Target: NUDIX domain-containing protein from a Flavobacteriales bacterium.

Target sequence: MSKLGAIVVILDKDNKVLILRRAPGDYWGGDKWAYPGGKIETGETPEQAAIRETKEETTLTVSNLKEIELGLDKPVSAYYTRDYNGNVKIDFEHTDWAWAGMDEIKNYDLAPDTYVMYEWALNNG

Starting minibinder: MSADERIDAVNRELRAFYIAVKFEIGESEEISEEEKPAAYDELRDEIRRIIAEARREAEAEEEAAQ

Here is the predicted structure of the unmutated complex.
Amino acid sequence: MSKLGAIVVILDKDNKVLILRRAPGDYWGGDKWAYPGGKIETGETPEQAAIRETKEETTLTVSNLKEIELGLDKPVSAYYTRDYNGNVKIDFEHTDWAWAGMDEIKNYDLAPDTYVMYEWALNNG
Amino acid sequence: MSADERIDAVNRELRAFYIAVKFEIGESEEISEEEKPAAYDELRDEIRRIIAEARREAEAEEEAAQ
């Protein structure tokens, strides 16, 4: 049990993914764009953490999460889904948000592995 | 103003505070580099608690007005 965080790749009907811009001042990666997610709390499964953090950070409710298995040696559980409800309203931890398609996403300053997870979700979702 | 709109506004206002305090934590000579991640986490958790209380109050006021 080495997973410390959980994220979710959310795909819309046009195969765009939701990415959020981190607030500046993060000592490891401020201003970069990444998927909704956060730390797994005591008593949660990684899937539960991904759902909770998505609701907290975006007000979206997600369901039917499927695990992304990319073989990355990182302490983060990653999921994807097409099943979400609501409209995005970002929390205080983020400064911007976007639904980005494959043609657009290269224009964003992405956190590591963000692009490869999008490709995986499209090819396997 | 609905509870959701009020909390959206609160998040926008607390974002500036969050950013400013993170900068102070990062510049601190009194907090060791090993302790800074926990300090960032505590700041985020405290702001989340403030917002959760504000949402509970906003929703209670909205319900009482119906």

All structures and binding effects here come from computation, not measurement.

Per the model, binding after I7M/E35D, relative to the starting design, drops sharply. Neither binder position touches the target steadily, before or after. Elsewhere, binder Asp8 gains a salt bridge to target Lys89, and binder Arg44 no longer sits near the like charge of target Lys39. Both shifts look favorable, so the contacts do not explain the loss. The starting design remains the template, the best design so far.

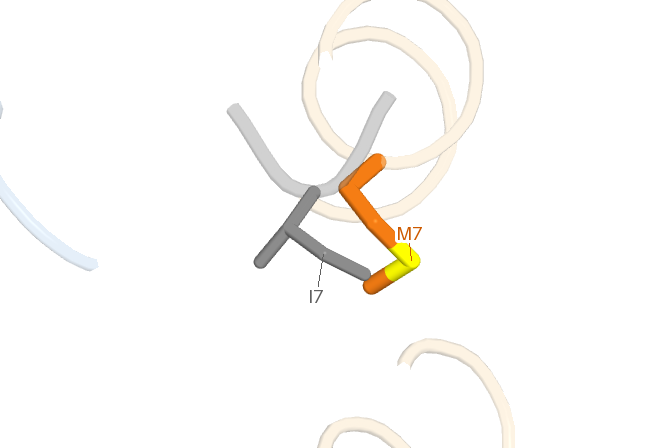
I7M, with no target residue near enough to draw; close-ups show old side chains in gray, new ones in orange and target residues in blue. Here and below, any dashes link polar atoms that lie close in one sampled model; only those that persist from model to model count as bonds in the text.

The next step evaluates N11Q/Y18F/K22L, and the result is a tighter predicted binder than the template. On binder helix 1, Gln11 still rests on target Asp91 and hydrogen-bonds to the backbone of target Phe92. Binder Phe18 lacks the hydroxyl but still lies against target Ala23, Phe92 and Glu93. Binder Leu22 stays on target Gly25, giving up the lysine's hydrogen bond to target Pro24 and salt bridge to target Asp26. Binder Arg48 gains a salt bridge to target Glu57. Less polar side chains may be cheaper to bury here, though no mutation is isolated. All three carry forward.

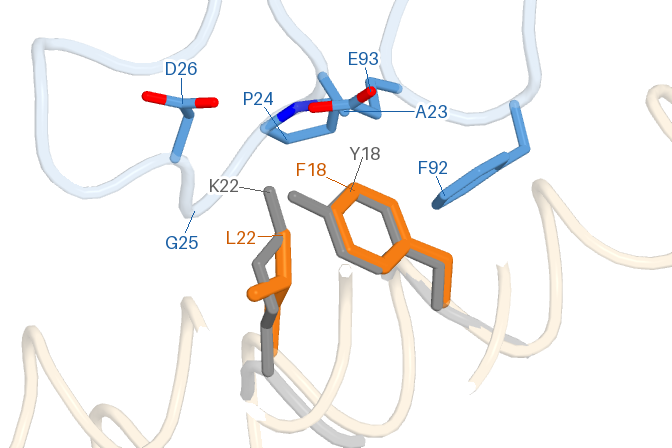
Y18F/K22L with target Ala23, Pro24, Gly25, Asp26, Phe92 and Glu93.

The I19L/L22M/I47V variant is predicted to bind far less tightly than the template. Each position keeps its target partners: Ala23 and Pro24 for 19, Gly25 for 22, and Phe92 for 47. Binder Arg48 adds a salt bridge to target Glu56, while binder Arg15 stops packing against target His94. Even conservative changes in shape may spoil the fit, and the mutations are dropped.

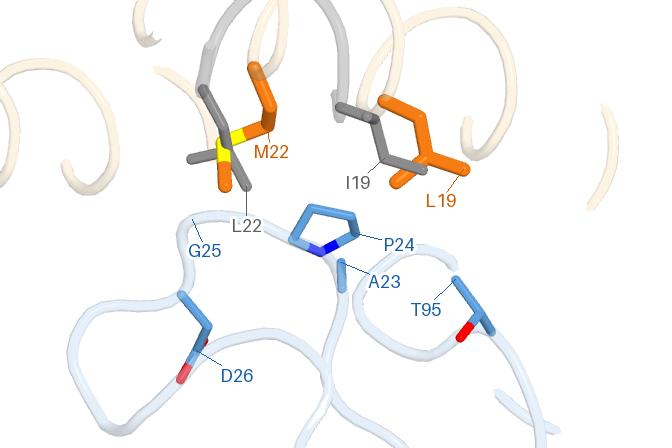
I19L/L22M with target Ala23, Pro24, Gly25, Asp26 and Thr95.

Modelled binding after A9I/E35D moves neither up nor down appreciably, and the template stays. Neither position makes a lasting target contact in either design. Since E35D appears tolerated here, I7M is the likelier cause of the first step's loss.

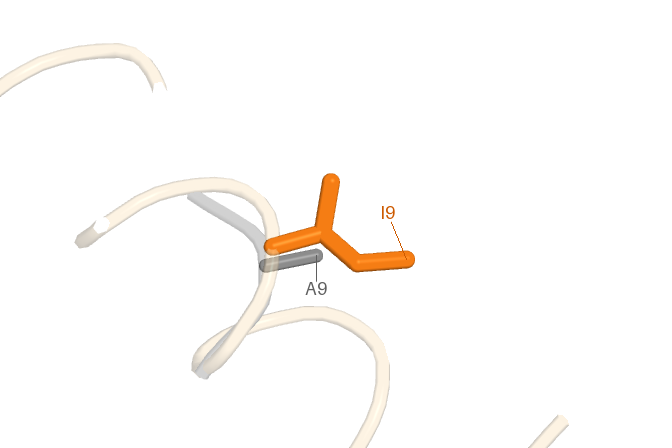
A9I, with no target residue near enough to draw.

With R15Y/P37A under evaluation, the result is a much looser predicted binder, and it is discarded. In the template, binder Arg15 hydrogen-bonds to the backbone of target Asp91 and His94, while Pro37 on binder helix 2 rests against target Tyr27. The variant cannot be placed reliably. Tyrosine probably cannot reproduce arginine's hydrogen bonds, and alanine offers less surface than proline.

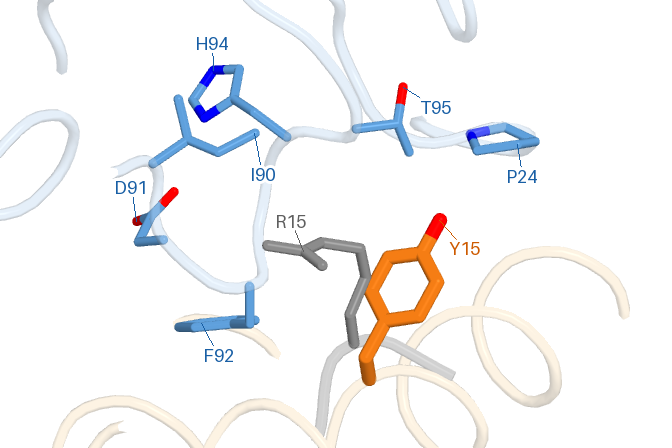
R15Y with target Pro24, Ile90, Asp91, Phe92, His94 and Thr95.

The D8E/L14M variant is predicted to bind about as tightly as the template, which is kept. Binder Asp8 only grazes target Lys89, whereas the longer Glu8 forms a salt bridge with it, perhaps too exposed to water to add much. Binder Met14, like the leucine, just brushes target Phe92.

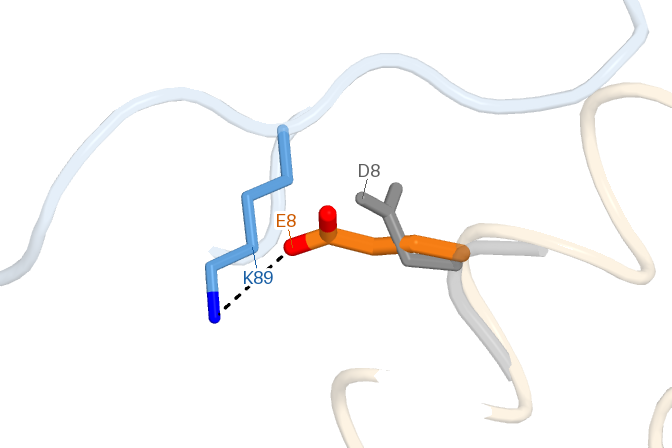
D8E with target Lys89.

Computed binding after D8S/Q11F/R44N falls steeply, so the template holds. The variant's position is uncertain, leaving only the old contacts as a guide. Phenylalanine cannot replace binder Gln11 as a side-chain donor to the target backbone, and asparagine cannot keep binder Arg44's salt bridge to target Glu93. Either may matter more than binder Asp8's faint contact with target Lys89.

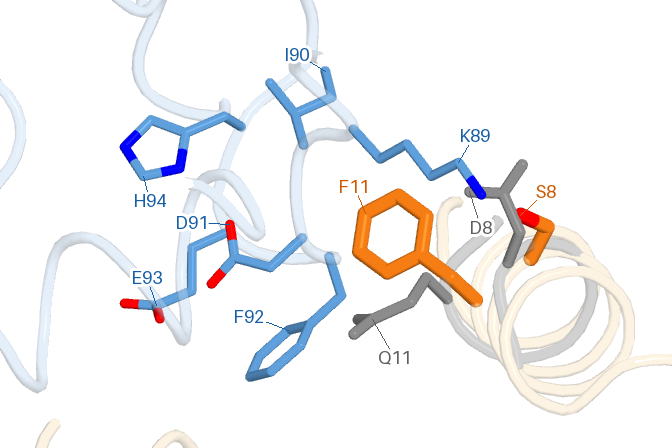
Q11F/D8S laid onto the template's pose, with target Lys89 through His94.

Next comes D4Q/Q11E/Y40L, giving a far looser predicted binder with no dependable pose, and it is set aside. Binder Asp4 hardly reaches target Lys89 in the template. Binder Glu11 would put a negative charge beside target Asp91, a plausible repulsion. Leucine also removes binder Tyr40's ring, which lies against target Asp26 and Tyr27, and its hydrogen bond to Asp26.

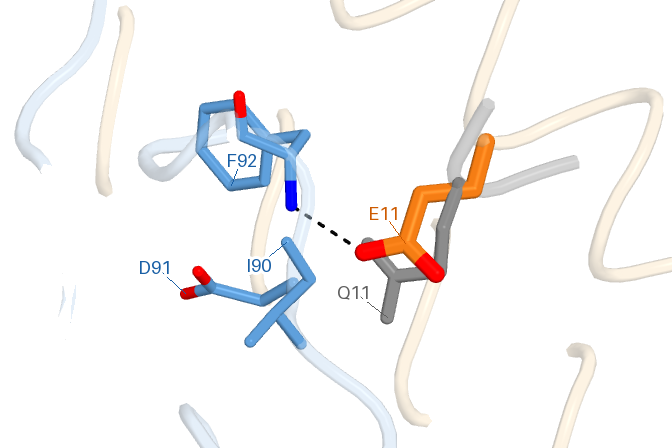
Q11E with target Ile90, Asp91 and Phe92.

The modelled complex with L14V/I47V/I51R is much weaker than the template's, and the mutations are dropped. All three new side chains touch target Phe92, and binder Arg51 adds a salt bridge to target Glu56. However, binder Arg15 loses packing against target His94 and Thr95, and binder Phe18 leaves target Ala23. Smaller side chains and a new charge around Phe92 may shift how helix 1 sits.

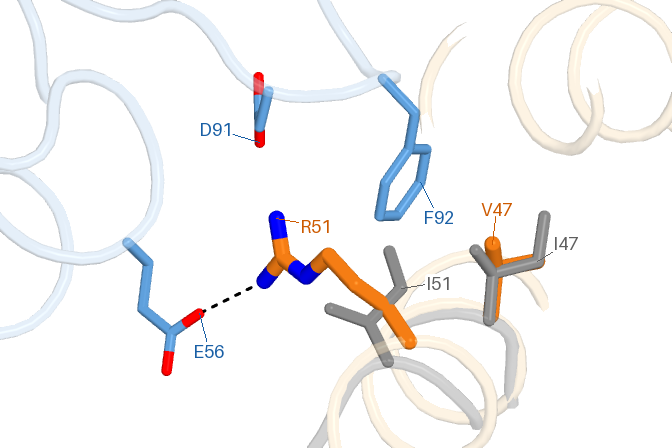
I51R/I47V with target Glu56, Asp91 and Phe92.

Per the model, binding after D4T/R48L moves sharply downward, without a settled pose, and the template stays. Binder Asp4 only skims target Lys89, but binder Arg48 forms salt bridges with target Glu53, Glu57 and Glu93. Losing these likely outweighs any relief of repulsion from nearby target Arg52.

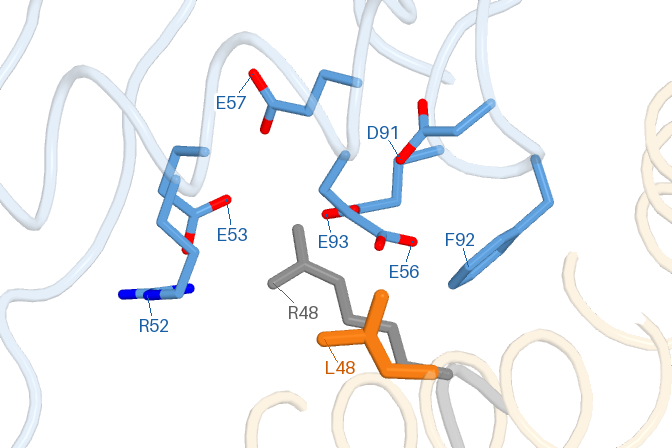
R48L laid onto the template's pose, with target Arg52, Glu53, Glu56, Glu57, Phe92 and Glu93.

The step testing F18I/L22P/P37G yields a far looser predicted binder that cannot be positioned with confidence, and it is not kept. It removes the binder's aromatic ring beside target Ala23 and Phe92, its leucine on target Gly25 and its proline on target Tyr27. Proline at 22 and glycine at 37 may also destabilize their helices.

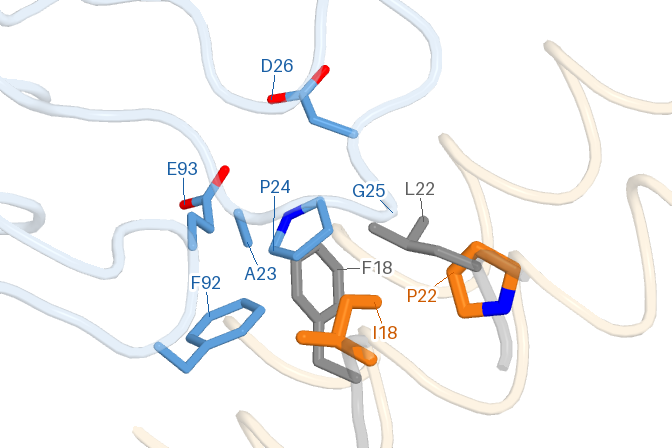
F18I/L22P with target Ala23, Pro24, Gly25, Asp26, Phe92 and Glu93.

The L14M/Y40G variant is predicted to bind more tightly than the template, and both mutations carry forward. Binder Met14 now packs against target Phe92, while Gly40 gives up the tyrosine's contacts with target Asp26 and Tyr27. Its neighbors on helix 2 take over: Lys36 meets target Tyr27, Asp41 hydrogen-bonds to target Trp28, and Arg44 forms a salt bridge with target Asp26. Removing the bulky ring may let this target loop settle closer. L14M brings no clear gain alongside D8E, which points to Y40G or to the pairing.

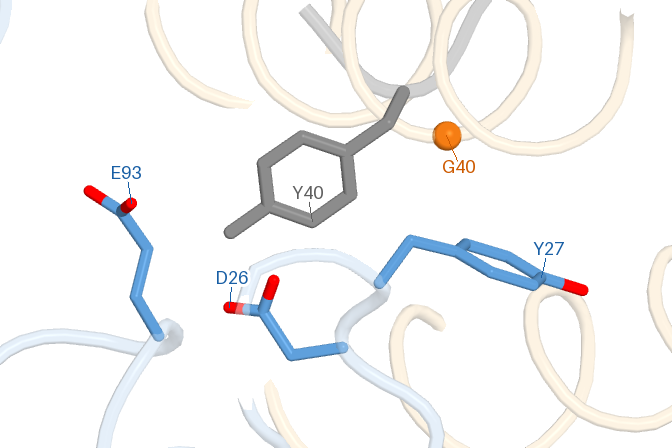
Y40G with target Asp26, Tyr27 and Glu93.

Modelled binding after R15L/F18N/R48Q drops far below the new template's, and the variant is discarded. The binder adopts a different pose, with Leu15 on target Pro112 and no lasting contact from Asn18 or Gln48. Losing backbone hydrogen bonds, aromatic packing and salt bridges together probably leaves too little to hold the earlier pose.

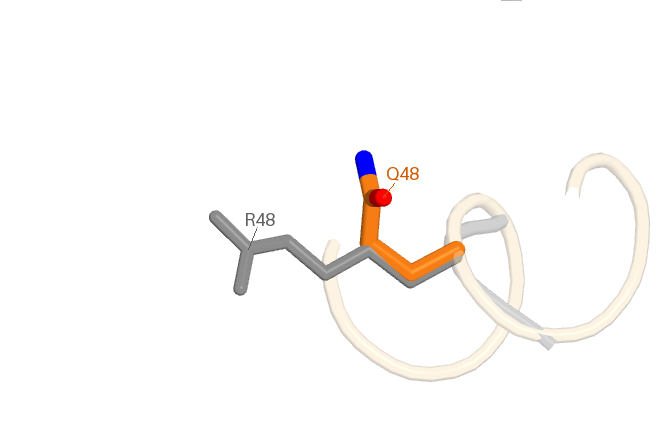
R48Q with the old binder laid onto the new pose, and no target residue near enough to draw.

Evaluating R15H/K36L/P37W gives a much looser predicted binder with no reliable placement, so the template remains. Histidine is probably too short to span the target Asp91 and His94 backbone as binder Arg15 does. Binder Lys36 and Pro37 both lean on target Tyr27, where tryptophan may crowd the loop.

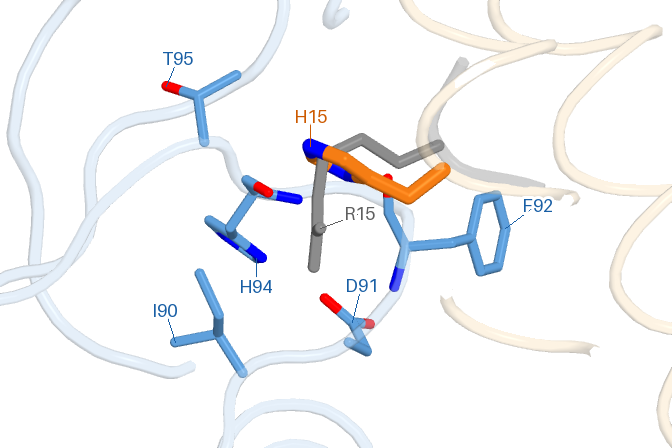
R15H with target Ile90, Asp91, Phe92, His94 and Thr95.

The complex with R15Y/R48I is computed to be far weaker than the template's, and neither mutation is kept. No trustworthy pose emerges. The likely cost is the loss of both binder arginines' polar contacts, to the target backbone at position 15 and to four target glutamates at position 48.

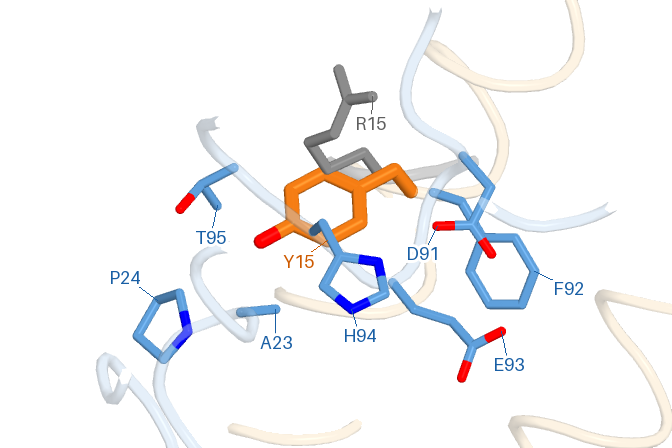
R15Y laid onto the template's pose, with target Ala23, Pro24 and Asp91 through Thr95.

Predicted binding after D8E/E27A stays roughly level, and the template is unchanged. Binder Asp8 already forms a salt bridge with target Lys89 in this template, and glutamate preserves it. Binder position 27 makes no persistent target contact with either side chain.

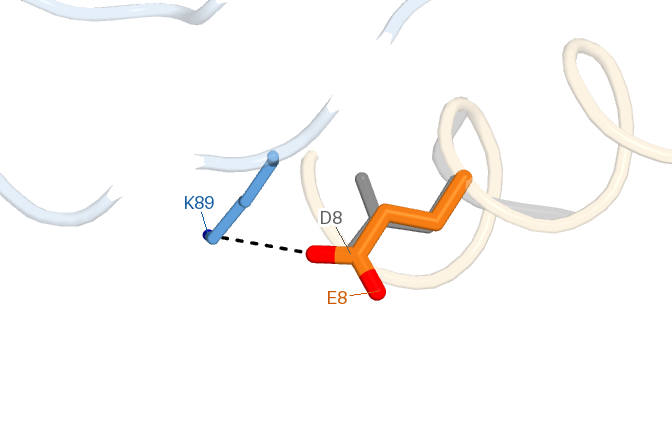
D8E with target Lys89.

The best design carries N11Q/L14M/Y18F/K22L/Y40G. It is predicted to bind far more tightly than the start, with a confidently modelled interface.

Final sequence: MSADERIDAVQREMRAFFIAVLFEIGESEEISEEEKPAAGDELRDEIRRIIAEARREAEAEEEAAQ

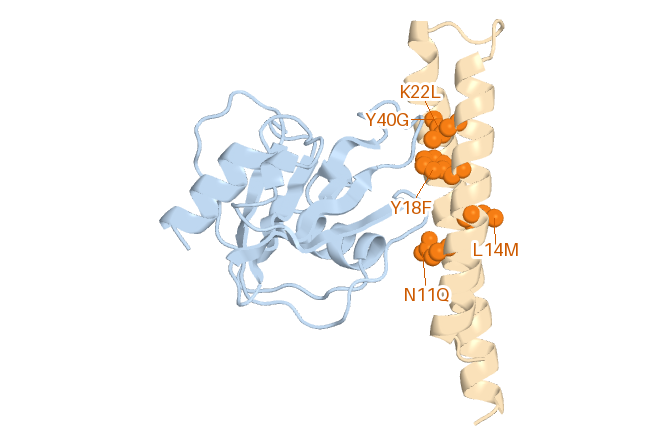
The final complex, with the target in pale blue, the binder in pale orange and side chains that differ from the start as orange spheres.

The predictions favor a binder that surrounds target Phe92 with nonpolar side chains, here Met14, Phe18, Ile47 and Ile51, while Gln11 and Arg15 hydrogen-bond to that loop's backbone. They favor positive charge facing the target's acidic residues: binder Arg48 toward Glu53, Glu56, Glu57 and Glu93, and binder Arg44 toward Asp26 and Glu93. Along the target loop from Ala23 to Trp28, they favor nonpolar binder Ile19, Leu22 and Pro37, with glycine at 40 apparently leaving room for neighboring contacts.

Every variant replacing binder Arg15, Pro37, Arg44, Ile47 or Arg48 has much weaker predicted binding, although each carries other mutations too. The predictions also argue against an acid beside target Asp91, smaller or newly charged side chains around target Phe92, and proline within binder helix 1. An added salt bridge does not by itself ensure a predicted gain.